The target is a PAS domain-containing protein from Ferrovibrio.

Target sequence: MSPPAHWSLPDGANGDPAFARLHQFWLGKCKNGLLPARSDIDVLEIPRDLLRDIALLEVEAQPDGKRRYRIRLFGSALAAMTGADETGRYYDETVPTAGYAVLQQHLDRAVSEARPMFFASPSAAPGRGFLYFGRFGLPLAADGRSVDMILALVRPLPNPDPQPDLELRLADLG

Starting minibinder sequence: MIDYSKAFEKIIKKLKELKKEAEEGNIEELEDIYERLQYLFNIYMELKVSGKISKKKIKEYEDEIIELVYAIQDLIAANQ

In silico complex, binder last:
Amino acid sequence: MSPPAHWSLPDGANGDPAFARLHQFWLGKCKNGLLPARSDIDVLEIPRDLLRDIALLEVEAQPDGKRRYRIRLFGSALAAMTGADETGRYYDETVPTAGYAVLQQHLDRAVSEARPMFFASPSAAPGRGFLYFGRFGLPLAADGRSVDMILALVRPLPNPDPQPDLELRLADLG
Amino acid sequence: MIDYSKAFEKIIKKLKELKKEAEEGNIEELEDIYERLQYLFNIYMELKVSGKISKKKIKEYEDEIIELVYAIQDLIAANQ
């Protein structure tokens, strides 16, 4: 059975093969047109070179109809980037408020549309915008339909800002 | 002619040197260290996607490069 079209690899996620690899893993866990549950995801089956860049985010509904995302698994590369293992914290507690709004919009869309999401953006940390990240989220649902977790992968991407000629920069390394 | 494979290996050497400087630097040097980190990382990422370095060689070095970049970021953050 072919997967639903809206579960295809999002446009833009071709900047690093890791996104396609995790996407294929997730697709292999989708059965009968249903989203995989967290319990269907064995992290030991995820390629080891991706595990350090993985997070699991629990979707938590709030009284005002908004959502918060609690970190339930936080890869070692992500912990190195932030300076701490952020497991157990809300995602909005780990990034500046201005940087979080865009992240939240994309996560909320993945939840409400029950589909893979991808977007690329600078690091949310002030003064560190040269670190440009692809942020890939895959929905999970205990009942196969109502998204309750996001399996996320964050990978650095080339900075889209114009750069000097690569060969001139390589010569300069000398 | 640029030897792209050797240039790729120089990035790791330069990142190791930069990490040592970050370990020894004071707060006034951190902006310079950060700019040089940015410069090196942008070169690495462009080489990675250029098709000029084999996928095997990228896979061989990628973990070390990423660990160095994050370690330097940690050192910068710890001194701010």

Every structure and binding outcome described here is computed, and none has been measured.

Once p.Glu67Met is introduced, the binder is predicted to hold on neither more nor less tightly than the starting design. Position 67, on the binder's helix 3, makes no lasting contact with the target as either glutamate or methionine, which probably explains the indifference. The starting design remains the reference, the best design so far and the one on which the next mutant is built.

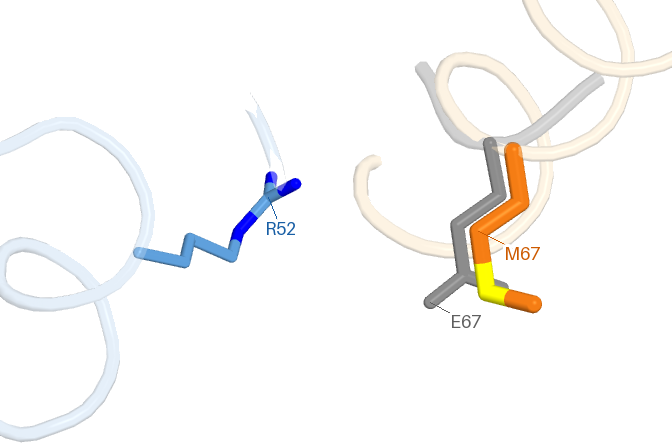
The p.Glu67Met replacement is shown with target Arg52, with the old side chain in gray, the new one in orange and the target in blue. Dashes in these pictures mark polar contacts in a single prediction; the text follows the consensus of the predictions, so the two can differ.

Set against the reference, p.Gln38Lys/p.Ile43Val is predicted to be equivalent, and it is not kept. Both positions lie on helix 2. Lys38 rests against target Phe130, as the glutamine does. Ile43 reaches target Arg169 and Leu173, whereas the shorter valine reaches only Arg169.

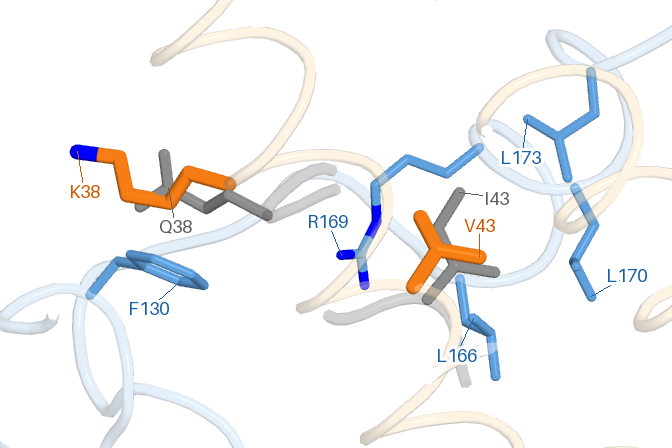
The p.Gln38Lys/p.Ile43Val replacements are shown with target Phe130, Arg169 and Leu173.

As long as p.Gln38Lys is included on its own, the binder is expected to outbind the reference. Its partner is still target Phe130, so the contacts offer no clear reason, though lysine's long, positively tipped chain may suit an aromatic ring. By inference, Val43 cancels this benefit in the previous mutant. Lys38 joins the reference.

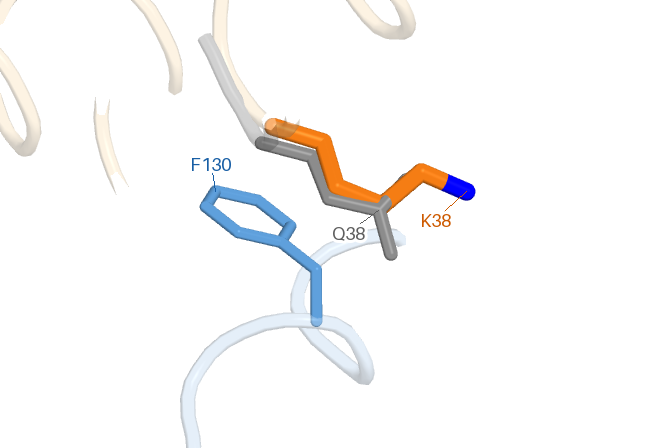
The p.Gln38Lys replacement is shown with target Phe130.

Assuming the binder acquires p.Glu46Lys/p.Glu62Ala, the modelled complex will be far less stable. In the reference, Glu46 on helix 2 touches target Leu166 and forms a salt bridge with target Arg169, while Glu62 on helix 3 pairs with target Arg155. Reversing one charge and removing the other plausibly spoils both pairings, but the mutant cannot be placed reliably on the target, and it does not separate the two effects. Neither replacement is kept.

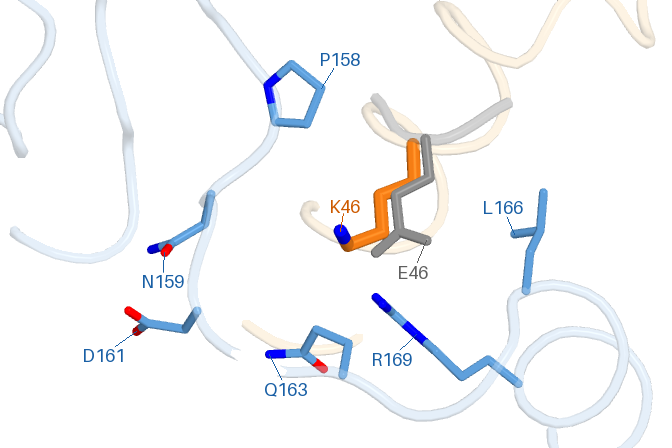
The p.Glu46Lys replacement is shown with target Gln163, Leu166 and Arg169.

Once p.Met45Leu is introduced, predicted binding becomes weaker. Both side chains lie against target Pro156, Leu157 and Pro158 from helix 2. Elsewhere, binder Phe41, Ile43 and Leu47 gain contacts, while binder Gln73 loses its hydrogen bond to the backbone of target Gly127. Branched leucine may fit this stretch less comfortably than flexible methionine and shift how the binder sits. Met45 stays.

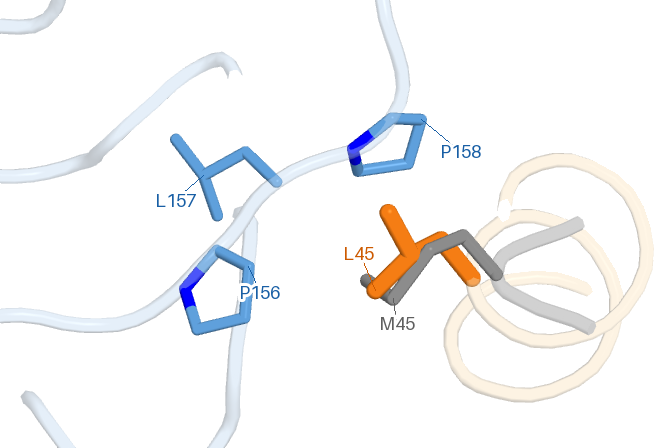
The p.Met45Leu replacement is shown with target Pro156, Leu157 and Pro158.

Compared with the reference, p.Leu47Tyr is computed to bind far more weakly. Leu47 on helix 2 makes a hydrophobic contact with target Leu170, and with tyrosine there is no trustworthy model of the complex. The larger ring and its polar hydroxyl may be hard to accommodate here. The reference keeps its leucine.

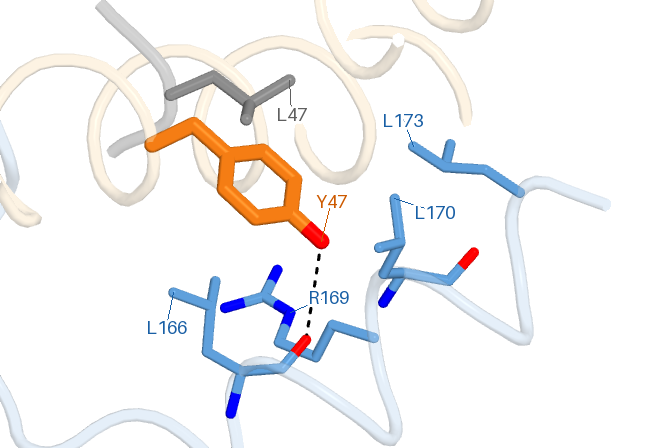
The p.Leu47Tyr replacement is shown with target Leu166, Arg169, Leu170 and Leu173.

As long as it carries p.Leu37Lys/p.Lys38Met/p.Glu46Gln/p.Gln73Tyr, the binder is predicted to fall far short of the reference. Before the change, binder Leu37 and Lys38 lean on target Phe130, binder Glu46 pairs with target Arg169, and binder Gln73 meets target Gly127 and Arg128. The mutant's placement is too uncertain to give new contacts. Putting a charge at hydrophobic position 37 and neutralizing position 46 are both plausible causes, but no single replacement can be blamed. All are dropped.

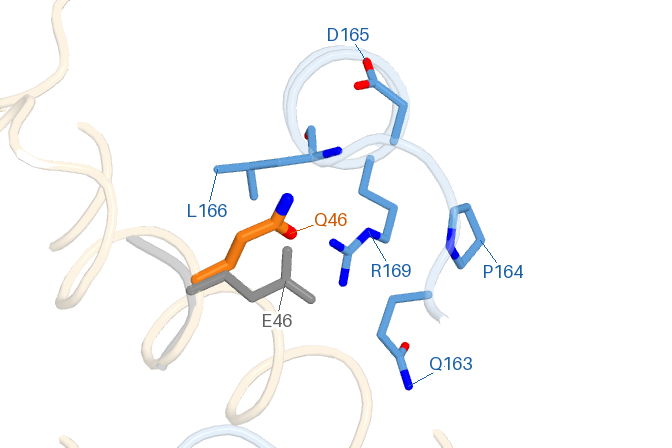
The p.Glu46Gln replacement is laid onto the earlier design's pose, with target Gln163, Leu166 and Arg169.

Assuming the binder acquires only p.Glu46Lys, the complex is expected to be far less stable. No dependable binding position emerges, so this charge reversal is damaging even without Ala62. The likely reason is that an attraction to target Arg169 turns into a repulsion. Glu46 is retained.

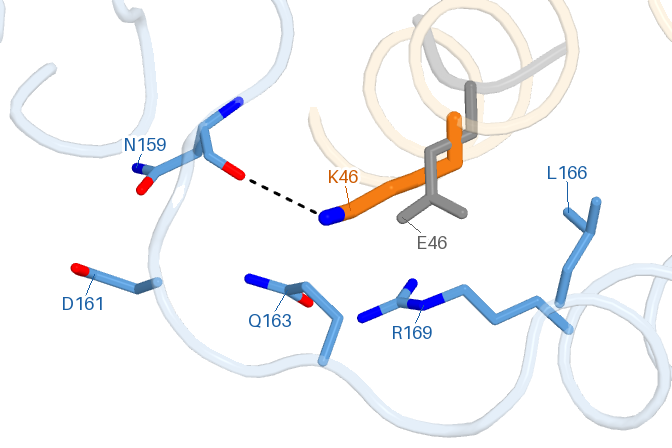
The single p.Glu46Lys replacement is shown with target Gln163, Leu166 and Arg169.

Once p.Phe41Tyr/p.Gln73Leu is introduced, the design becomes a far tighter binder in the prediction. Tyr41 on helix 2 keeps phenylalanine's contacts with target Phe130 and Leu131. Leu73 on helix 3 gives up the hydrogen bond to target Gly127, stays against Arg128 and now reaches Phe130. Better hydrophobic cover for that ring may be the explanation, although the tyrosine could also contribute. The gain comes despite lost salt bridges from binder Lys48 to target Asp16 and from binder Glu62 to target Arg155, and a lost contact between binder Val69 and target Phe130. This mutant becomes the reference.

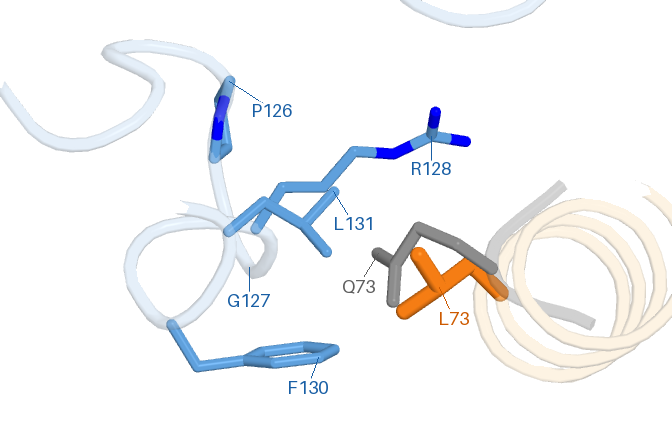
The p.Gln73Leu replacement is shown with target Gly127, Arg128, Phe130 and Leu131.

Against this reference, p.Tyr70Trp is predicted to be weaker. From helix 3, either ring touches target Ala80, Met81 and Leu131, and the mutant adds a contact between binder Tyr4 and target Glu167. These contacts do not explain the loss, though the bulkier indole may fit less well. Tyr70 stays.

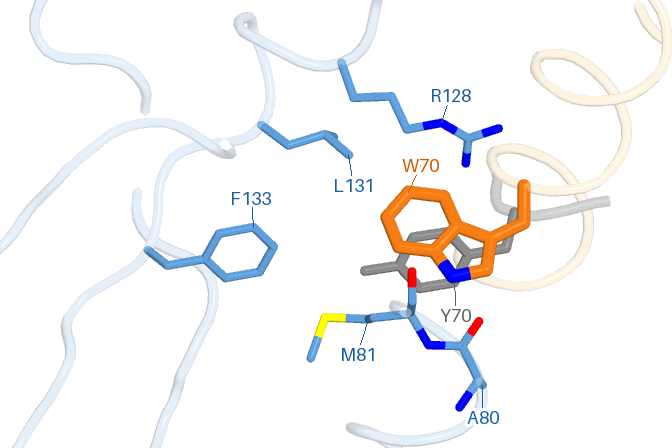
The p.Tyr70Trp replacement is shown with target Ala80, Met81 and Leu131.

As long as p.Ile43Met is included, the binder's computed affinity will track the reference closely. Methionine keeps isoleucine's contacts with target Arg169 and Leu173 and extends to Leu170, while binder Tyr4 picks up target Glu167. Touching more of the target does not necessarily improve a design, and Ile43 remains.

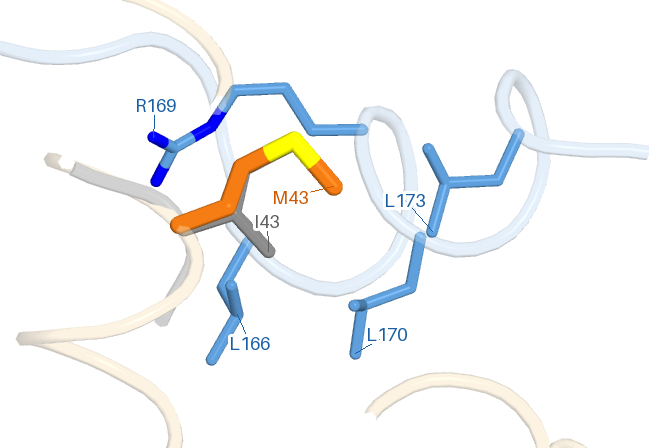
The p.Ile43Met replacement is shown with target Arg169, Leu170 and Leu173.

Assuming the binder acquires p.Ala7Ile/p.Lys48Phe/p.Ile66Arg/p.Ala77Glu, the modelled complex will be more stable. On helix 1, Ala7 only grazes target Leu170 and Leu173, whereas isoleucine settles against Leu170. On helix 2, Phe48 removes a positive charge near target Arg155 and lies against target Asp16. On helix 3, two previously unengaged positions find partners. Glu77 forms a salt bridge with target Arg128, and Arg66 forms one with target Asp53 while touching Pro156, although it also approaches the like-charged Arg155.

Binder Glu62 regains its bridge to target Arg155, while binder Ile2 loses target Glu167 and Leu170, and binder Tyr4 loses its hydrogen bond to Glu167. Better charge matching and fuller packing may both help, but the credit belongs to the set. All four replacements enter the reference.

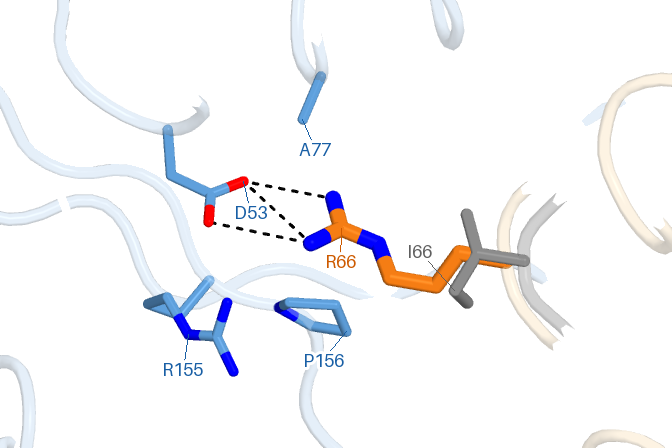
The p.Ile66Arg replacement is shown with target Asp53, Arg155 and Pro156.

Once p.Lys55Glu is introduced, predicted binding is neither tighter nor weaker. This helix 3 position trades a contact with target Pro17 for a salt bridge with target Arg21. Binder Tyr34 and Leu73 gain contacts with target Gly127 and Leu131, respectively, but binder Glu62 comes near the like-charged target Asp53. The gains and losses may cancel, and Lys55 stays.

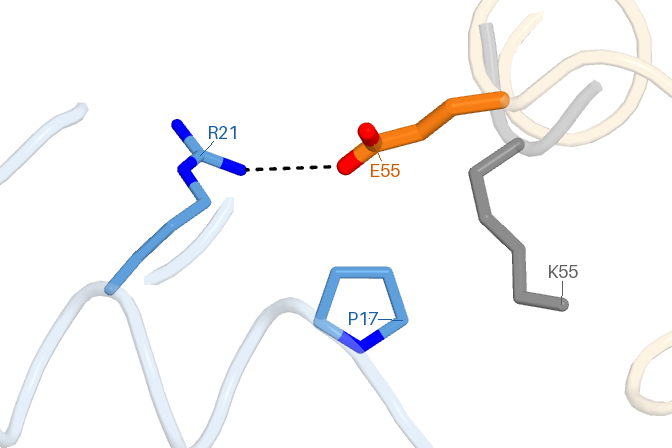
The p.Lys55Glu replacement is shown with target Pro17 and Arg21.

Beside the reference, p.Lys38Leu/p.Tyr41Trp is computed to be far weaker. Leu38 still meets target Phe130, and Trp41 keeps target Phe130 and Leu131 while adding Pro156, so the contacts leave the drop unexplained. Loss of the favorable lysine, crowding by tryptophan, or both could be responsible. Neither replacement is adopted.

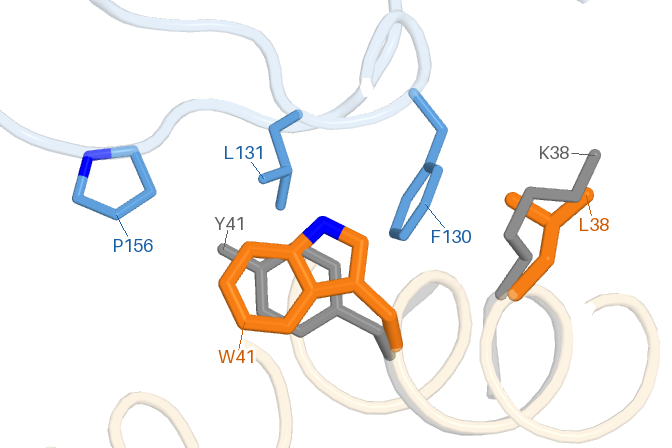
The p.Lys38Leu/p.Tyr41Trp replacements are shown with target Phe130, Leu131 and Pro156.

As long as p.Leu47Lys is included, the binder is expected to underperform the reference by a wide margin. Lysine still touches target Leu170, and binder Tyr34 gains target Gly127, but binder Ile7 loses Leu170 and binder Glu46 loses its salt bridge with target Arg169. A charge in this hydrophobic patch appears to unsettle its neighbors. Together with the tyrosine result, this suggests that position 47 needs a nonpolar side chain of moderate size. Leu47 stays.

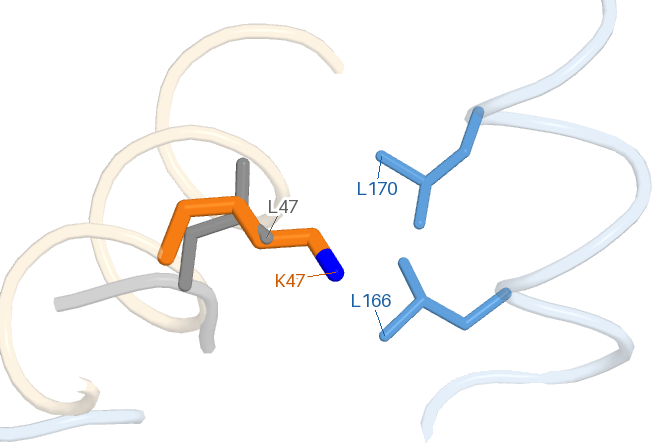
The p.Leu47Lys replacement is shown with target Leu166 and Leu170.

The best design overall carries p.Ala7Ile/p.Gln38Lys/p.Phe41Tyr/p.Lys48Phe/p.Ile66Arg/p.Gln73Leu/p.Ala77Glu. It is predicted to bind far better than the starting design, and its interface is modelled with confidence.

Final sequence: MIDYSKIFEKIIKKLKELKKEAEEGNIEELEDIYERLKYLYNIYMELFVSGKISKKKIKEYEDEIRELVYAILDLIEANQ

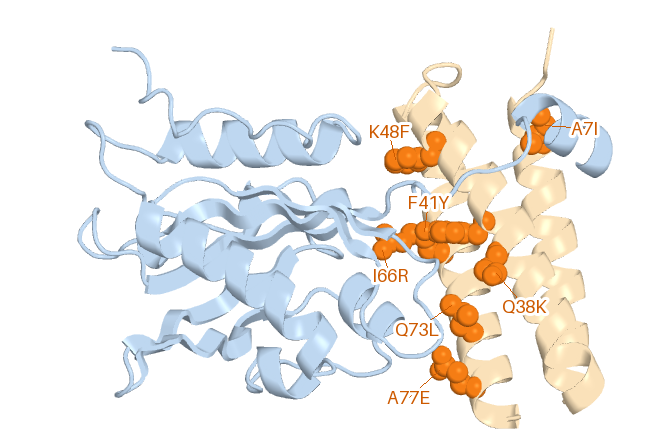
The whole final complex is shown with the target in pale blue, the binder in pale orange and the side chains that differ from the start as orange spheres.

The predictions favor a binder whose helix 2 carries the center of the interface, supported by helices 1 and 3. Target Phe130 is surrounded by binder Tyr34, Leu37, Lys38, Tyr41 and Leu73, with lysine preferred to glutamine at 38, and Tyr41 and Leu73 favored as a pair. Binder position 45 prefers methionine to leucine along target Pro156 to Pro158, position 47 favors leucine against target Leu170, and position 70 prefers tyrosine to tryptophan beside target Ala80 and Met81. Position 43 accepts isoleucine or methionine, while valine seems to carry a cost.

Among the charges, the best-supported preference is for glutamate at binder position 46, facing target Arg169. Arg66 opposite target Asp53 and Glu77 opposite target Arg128 are favored as a group with binder Ile7 and Phe48, whereas the replacements tried at 55 and 67 make little difference. The predictions argue most strongly against lysine at 46, tyrosine or lysine at 47, and Leu38 combined with Trp41. They also caution against choosing a side chain simply because it reaches more of the target.